A lysine side chain stands out at this site on a bacterial HTH psq-type domain-containing protein, where it meets the CDR3 loops of both chains of an antibody Fv. All structures and binding effects here are computed estimates, and none has been tested experimentally.

Target sequence: MKKILKEMSLRERFDSRGFSPQAYAKAYKVDRKTLYQVFSGEATGKKDSSNKSGDVKKIIAQLKKDKVWIGPLPWEV

Starting Fv: VH: QVQLVQSGAEVKKPGASVKVSCKASGYTFTQYDFNWMRQAPGQGLEWMGWIHPDLGKTKYADKFQGRVTFTLDTSISTAYMELSRLRSDDTAVYYCAREDPGIETIAYWGQGTLVTVSS VL: DVVMTQSPLSLPVTLGQPASISCRSSQSFTGSSSDSYLHWYLQKPGQSPQLLIYKVSNRYSGVPDRFSGSGSGTDFTLKISRVEAEDVGVYYCMQDSFQSYTFGQGTKLEIK

Folding the sequences together gives this model.
């Protein structure tokens, strides 16, 4: 039985597109460790978070374009 | 303005292959998935799959598995759909389309390409 | 795959009157009702499909406010409050929430 997109974790949605974290980070020139931190929820991209680099926002924006990130961007709420 | 312009109509015999092109303009070609749909005469729309230009990943609808291939030529901002071992029930208008990530669904469509399969 | 079933398949309407089109899915979109990935397209005669409503009830840019969408779970509705001549065509619901995309069979709206 296929899960509905909303019920999948961010990493599950990412994997369902056939992406790998290494190839994705290389293609979009973002830090791979930061990408894993986005998957884990450690890096959120919220306005009041102590996110250390523009890579968090860049990663989440790209994930939204790739239909992996569902819903609003964290810095817009 | 986003534009998707498809190649012209094709007439094919059963057992042949067809390759439909979709040329994109008005945006950065490599940043958005291409989707392919078809519509048999007098029938509804049917999704065939998508391709991700930057990473070359594809998803094919189960019905077309093994017969359809999506490819790209990024140097000319063009996506291709090739359908092999054609049957008469593959006669349809084939569409390319692009998602709008802000609304999270397909928003831009090509003009369609009629493929007629007859003996 | 998720099957989308539309009714009616043929919808003759008098100009200026309301129209209503139903779409039912074979699987529920349960979870948040506001995030159901159910969309409506119009294909006017001789044209490519165009998006009308996304995610159940949101009008796409340039779509008149006489078009509205509602529903949840398995049952969704597109309404046109006052049909105009330019509304003629085939209406499709489409889902893209189950990792594959499926369309309803279409509802042909025409002026009687």
């Amino acid at each position: 039985m296929k899960k509905i997109l909303k019920e999948m974790s961010l990493r599950e949605r990412f994997d369902s597109r056939g992406f790998s974290p290494q190839a994705y980070a290389k293609a979009y020139k973002v830090d791979r460790k930061t990408l894993y931190q986005v998957f884990s929820g450690e890096a959120t991209g919220k306005k009041d978070s102590s996110n250390k680099s523009g890579d968090v926002k860049k990663i989440i924006a790209q994930l939204k374009k790739d239909k992996v990130w569902i819903g609003p961007l964290p810095w817009e709420v | 303005q986003v534009q998707l312009v498809q190649s012209g109509a094709e007439v094919k015999k059963p057992g042949a292959s067809v390759k439909v092109s979709c040329k994109a303009s008005g945006y950065t070609f490599t940043q958005y998935d291409f989707n392919w749909m078809r519509q048999a005469p007098g029938q509804g729309l049917e999704w065939m799959g998508w391709i991700h230009p930057d990473l070359g990943k594809t998803k094919y609808a189960d019905k077309f598995q093994g017969r359809v291939t999506f490819t790209l030529d990024t140097s000319i901002s063009t996506a291709y759909m090739e359908l092999s071992r054609l049957r008469s029930d593959d006669t349809a208008v084939y569409y390319c389309a692009r998602e709008d990530p802000g609304i999270e669904t397909i928003a831009y469509w090509g003009q369609g390409t009629l493929v007629t399969v007859s003996s | 795959d998720v099957v989308m079933t539309q009714s009616p398949l043929s919808l003759p309407v008098t100009l200026g009157q309301p129209a209503s089109i139903s779409c039912r899915s074979s699987q529920s979109f349960t979870g948040s009702s506001s995030d159901s990935y159910l969309h409506w397209y119009l294909q006017k005669p001789g044209q490519s499909p165009q998006l009308l409503i996304y995610k159940v009830s949101n009008r796409y840019s340039g779509v008149p406010d006489r078009f509205s969408g509602s529903g949840s779970g398995t049952d969704f509705t597109l309404k046109i409050s006052r049909v105009e001549a330019e509304d003629v065509g085939v209406y499709y619901c489409m889902q893209d929430s189950f990792q594959s995309y499926t369309f309803g069979q279409g509802t042909k709206l025409e002026i009687k």

That lysine is target Lys67. Numbering runs sequentially along each chain, with no antibody scheme, and binder residues are labeled heavy or light. Each mutant is compared with the parent sequence, meaning the best design at that point.

## Mutant 1: heavy P101S

Heavy P101S is disfavored by the calculation. Heavy Pro101 in CDR-H3 rests against target Lys64 and Lys65, and the serine version yields no reliable model of the complex. Proline may help shape the loop in this background.

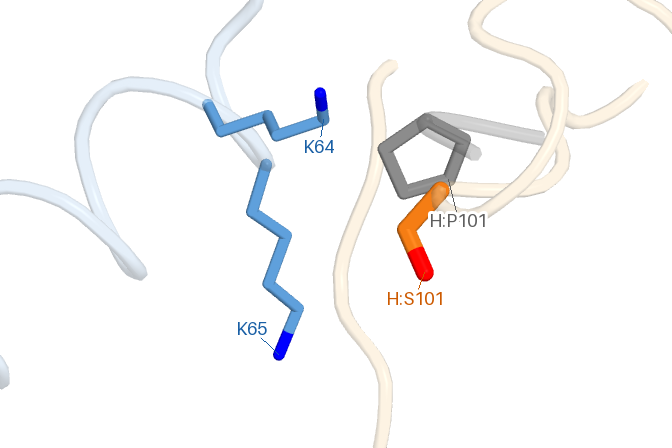
Heavy P101S beside target Lys64 and Lys65, with the old side chain gray, the new one orange and target residues blue. The close-ups each come from a single predicted structure, whose polar contacts are dashed; a bond that most other predictions lack is treated as absent in the text.

## Mutant 2: aspartates in the CDR3 loops

Heavy P101D with light S97D is expected to reduce affinity sharply. In the parent sequence, the proline lies against target lysines and light Ser97 forms a backbone-to-backbone hydrogen bond with target Leu5. The mutant cannot be placed confidently, so adding acids near lysines is apparently not enough, though either substitution could be responsible.

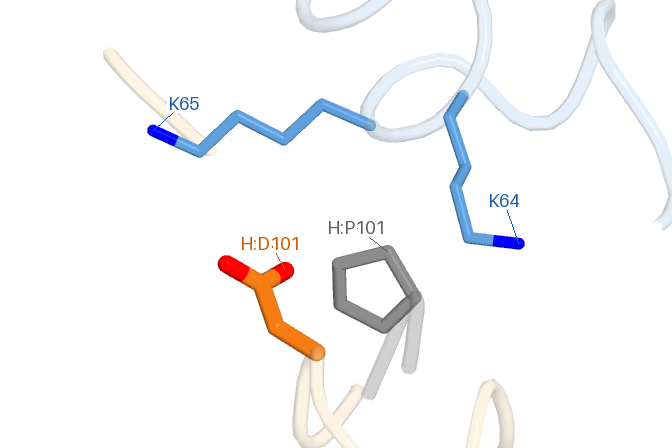
Heavy P101D with target Lys64 and Lys65.

## Mutant 3: heavy E99S, light D96I

Heavy E99S plus light D96I is predicted to impair binding severely. Both original carboxylates form salt bridges with target Lys67, and no dependable pose emerges without them. Serine and isoleucine probably leave the lysine's charge poorly compensated.

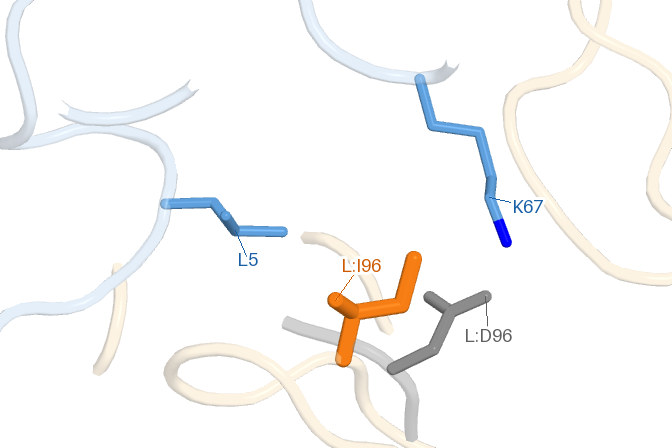
Light D96I with target Leu5 and Lys67.

## Mutant 4: CDR-H2 and the light chain

The calculation strongly disfavors heavy H52Y combined with light D35Q, D96Q and Q99D. Heavy His52 normally touches target Phe19 and hydrogen bonds to target Asp66. Light Asp35 and Asp96 pair with target Lys6 and Lys67, respectively, while light Gln99 only grazes the surface. The new binding geometry is uncertain. Lost charge pairing and the bulk of tyrosine are both plausible causes.

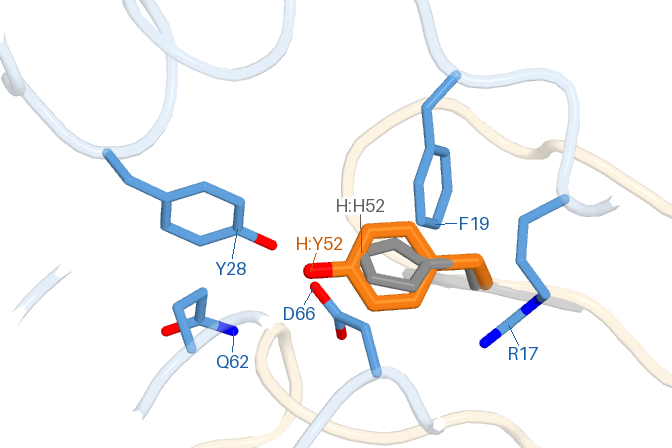
Heavy H52Y, overlaid on the parent pose, with target Arg17, Phe19, Tyr28 and Asp66.

## Mutant 5: heavy H52L and E104D

Together, heavy H52L and E104D are expected to reduce affinity greatly. Leucine cannot reproduce the histidine's hydrogen bond to target Asp66. Heavy Glu104 reaches target Lys64 through a salt bridge and the backbone of target Gly71 through a hydrogen bond, and aspartate is a methylene shorter. There is no trustworthy pose to show which change matters.

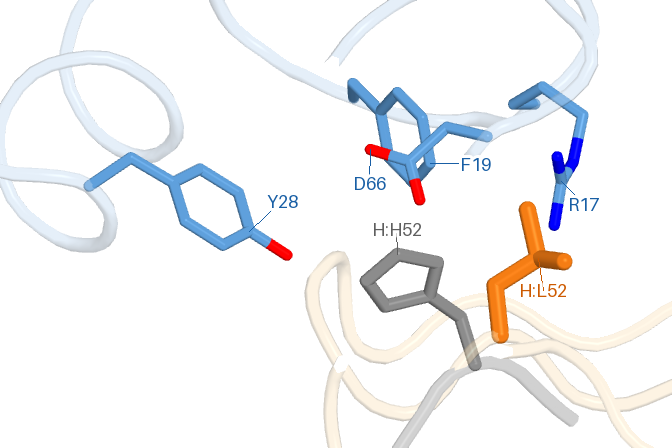
Heavy H52L, superimposed on the parent pose, with target Arg17, Phe19, Tyr28 and Asp66.

## Mutant 6: heavy E104D, light Y101D

Pairing heavy E104D with light Y101D is strongly disfavored by the calculation. Light Tyr101 hydrogen bonds to target Lys67 in the parent sequence. An aspartate there might repel the acids already surrounding that lysine, but the pose is unresolved and the shortened heavy-chain acid could also contribute.

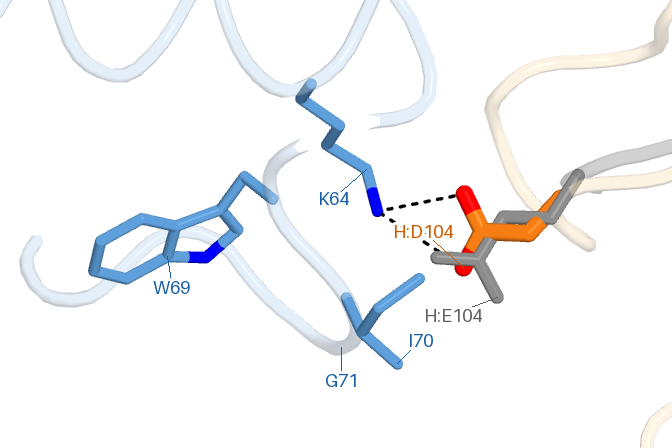
Heavy E104D with target Lys64, Trp69, Ile70 and Gly71.

## Mutant 7: light F98E

Light F98E alone is predicted to impair binding substantially. Light Phe98 lies against target Ile4, and the glutamate mutant finds no convincing placement. Despite the neighboring target lysines, this spot seems to need a nonpolar surface more than a complementary charge.

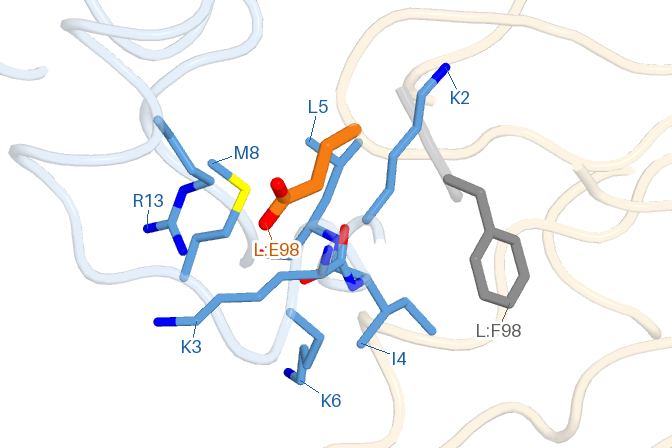
Light F98E, overlaid on the parent pose, with target Lys2, Lys3, Ile4 and their neighbors.

## Mutant 8: CDR1 and CDR3 of both chains

Heavy D33Q and P101S with light G31S and F98Y are expected to enhance affinity, and this becomes the parent sequence. Light Tyr98 keeps the ring against target Ile4 and extends to target Lys2 and Lys3. Heavy Gln33 trades a salt bridge with target Arg17 for a hydrogen bond, and replaces a close like-charge approach to target Asp66 with a hydrogen bond to its backbone.

Heavy Ser101, disfavored alone, here retains the proline's contacts, while light Ser31 makes no lasting contact. Hydrogen bonds from heavy Asp54 to target Tyr28 and from light Tyr101 to target Lys67 disappear. Broader aromatic packing may help, but no substitution can be credited individually.

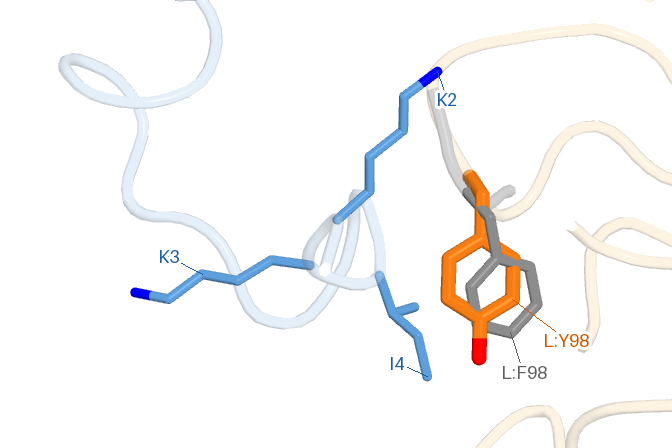
Light F98Y with target Lys2, Lys3 and Ile4.

## Mutant 9: heavy D54G

Heavy D54G is favored by the calculation and is carried forward. The aspartate sits against target Tyr28, now without a hydrogen bond, whereas glycine only brushes target Ala27 and Tyr28. The heavy Thr30 backbone takes over from heavy His52 in hydrogen bonding to that tyrosine. Heavy Gln31 settles against target Gln62 and Lys65, although light Tyr37 leaves target Ile70. Removing a poorly satisfied charge plausibly lets CDR-H1 fit more closely.

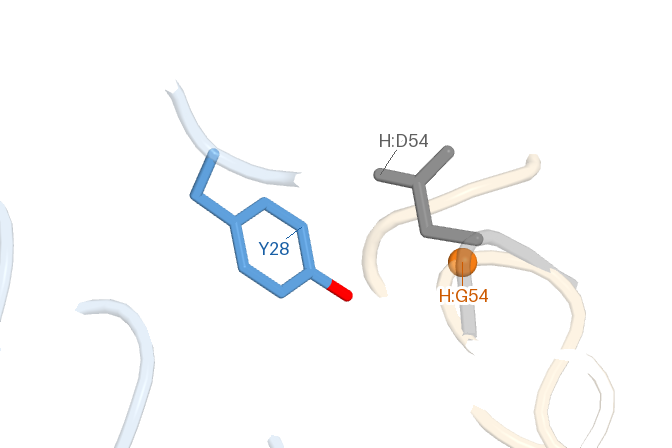
Heavy D54G beside target Tyr28.

## Mutant 10: heavy S101N, light F29Y

Heavy S101N with light F29Y is predicted to impair binding markedly. Heavy Ser101 contacts target Lys64 and Lys65, and light Phe29 contacts target Ile4. Both replacements are larger and might disturb their loops, but the modeled complex is too uncertain to confirm this.

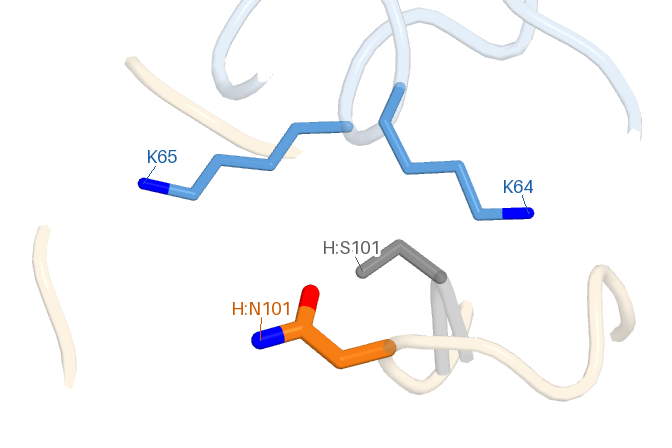
Heavy S101N, laid over the parent pose, with target Lys64 and Lys65.

## Mutant 11: heavy Q33D, light D35W

The combination of heavy Q33D and light D35W is predicted to improve binding, and both enter the parent sequence. Heavy Gln33 by now hardly reaches target Arg17, and returning to aspartate restores the salt bridge. Light Trp35 gives up the salt bridge to target Lys6 but spreads across target Lys6, Ile70 and Gly71.

Elsewhere, heavy His52 regains its hydrogen bond to target Tyr28, heavy Leu55 meets target Ala27, and heavy Glu104 adds packing against target Lys64. Either substitution could supply the benefit.

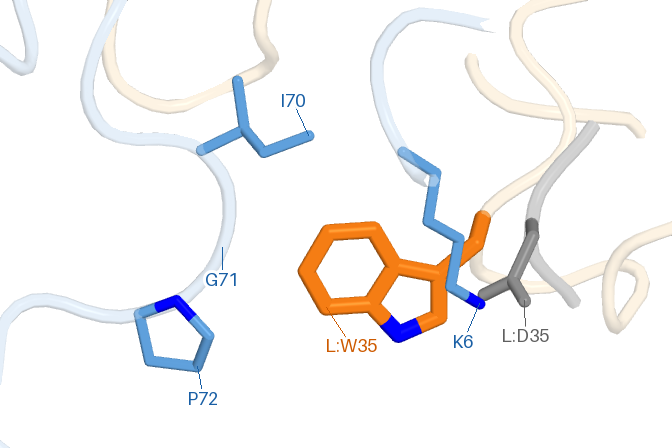
Light D35W with target Lys6, Ile70, Gly71 and Pro72.

## Mutant 12: CDR-H1, CDR-H3 and CDR-L1

Heavy D33S and E104D with light F29L and W35D are expected to reduce affinity. Heavy Ser33 offers target Arg17 a hydrogen bond in place of the salt bridge. Heavy Asp104 keeps the glutamate's polar contacts but loses its packing against target Lys64. Light Asp35 exchanges the tryptophan's packing for a salt bridge to target Lys6, and light position 29 stays marginal.

New hydrogen bonds appear elsewhere, while light Gln99 loses contacts with target Met8 and Ser16. Weaker pairing with the arginine is one reasonable explanation among several.

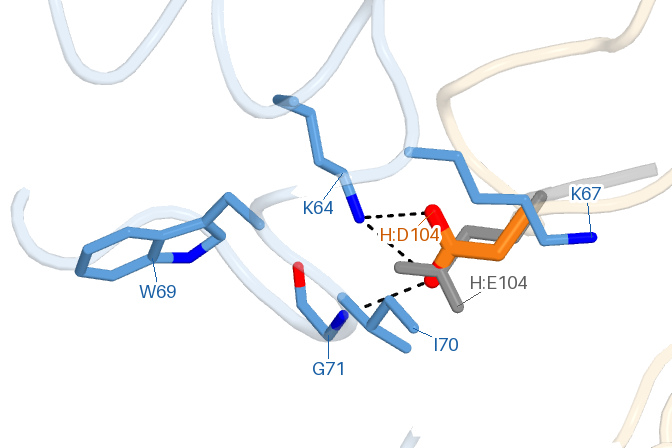
Heavy E104D with target Lys64, Lys67, Ile70 and Gly71.

## Mutant 13: light F29L and Y37F

Light F29L plus Y37F leaves predicted binding about the same. Light position 29 only skims target Ile4 with either residue. Light Phe37 stays against target Lys67 and adds target Ile70, suggesting that the hydroxyl is dispensable here. Light Ser31 gains contacts while heavy Glu99, heavy Glu104 and light Trp35 lose some packing, perhaps canceling out. The parent sequence is kept.

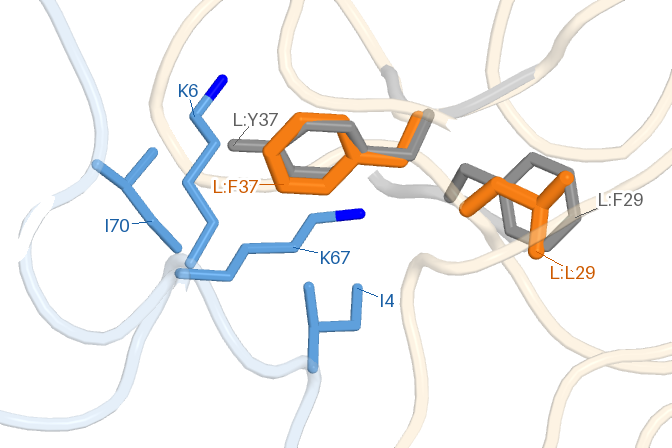
Light Y37F and F29L with target Ile4, Lys6, Lys67 and Ile70.

## Mutant 14: light W35N

Light W35N is roughly neutral in the calculation and is not adopted. Asparagine makes only glancing contact with target Lys6 and gives up the packing against target Ile70 and Gly71. The tryptophan's broad contact therefore seems to add little. The gain in mutant 11 may owe more to restoring heavy Asp33, or to removing light Asp35.

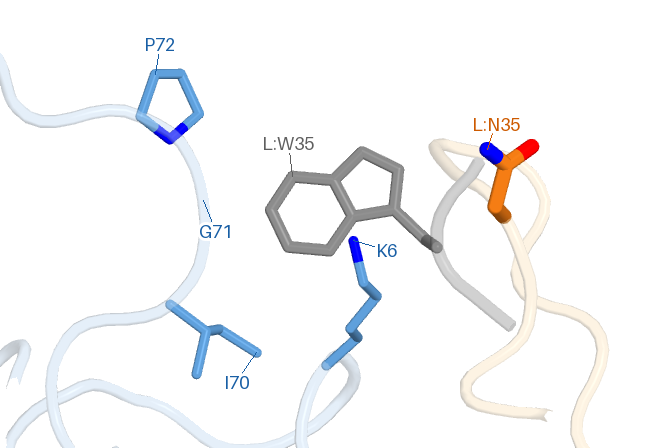
Light W35N with target Lys6, Ile70, Gly71 and Pro72.

## Mutant 15: heavy S101W, light D96E

Heavy S101W with light D96E is expected to reduce affinity steeply. The local contacts do not explain this: heavy Trp101 keeps target Lys64 and Lys65 and adds target Leu73, while light Glu96 still pairs with target Lys67. However, heavy Gln31 loses its packing against target Gln62 and Lys65, and heavy Leu55 leaves target Ala27. The larger side chains may be displacing neighboring loops.

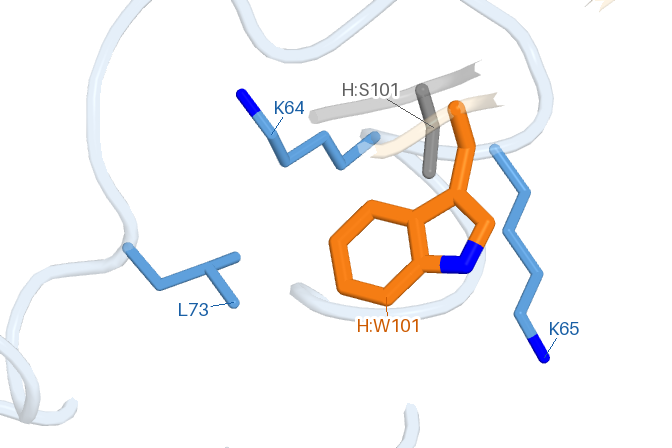
Heavy S101W with target Lys64, Lys65 and Leu73.

## What the predictions favor

Mutant 11 is the best design overall and is predicted to bind far better than the starting Fv. It differs by heavy D54G and P101S and light G31S, D35W and F98Y.

Final Fv: VH: QVQLVQSGAEVKKPGASVKVSCKASGYTFTQYDFNWMRQAPGQGLEWMGWIHPGLGKTKYADKFQGRVTFTLDTSISTAYMELSRLRSDDTAVYYCAREDSGIETIAYWGQGTLVTVSS VL: DVVMTQSPLSLPVTLGQPASISCRSSQSFTSSSSWSYLHWYLQKPGQSPQLLIYKVSNRYSGVPDRFSGSGSGTDFTLKISRVEAEDVGVYYCMQDSYQSYTFGQGTKLEIK

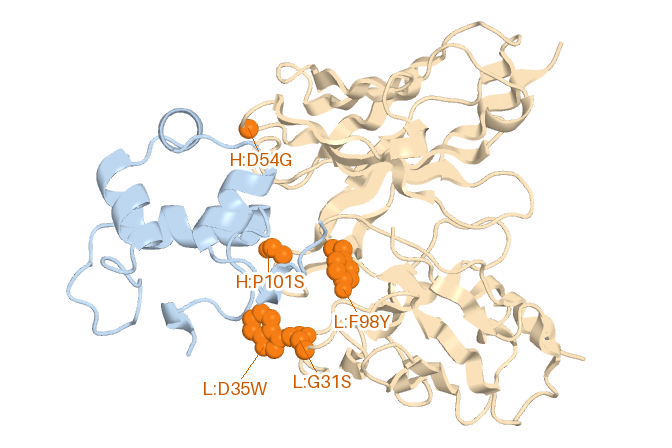
The final complex, with the target pale blue, the binder pale orange and side chains that differ from the start as orange spheres.

The predictions favor acids placed precisely against the target's basic residues: heavy Glu99 and light Asp96 at target Lys67, heavy Glu104 at target Lys64, and heavy Asp33 at target Arg17. They also favor an aromatic ring at light 98 over target Ile4, beside the backbone hydrogen bond from light Ser97. Around target Phe19 and Tyr28, the preferred arrangement has heavy His52 for hydrogen bonding, heavy Leu55 for nonpolar packing and glycine at heavy 54. Single substitutions support the preferences at heavy 54 and light 98, while the rest are inferred from combinations and contacts.

Heavy 101 fares best with a compact residue, proline or serine depending on the background, and light 35 and 37 tolerate some variation. The calculations argue against neutralizing the acids around target Lys67, adding bulk at heavy 101, or putting a carboxylate against target Ile4 simply because lysines are nearby.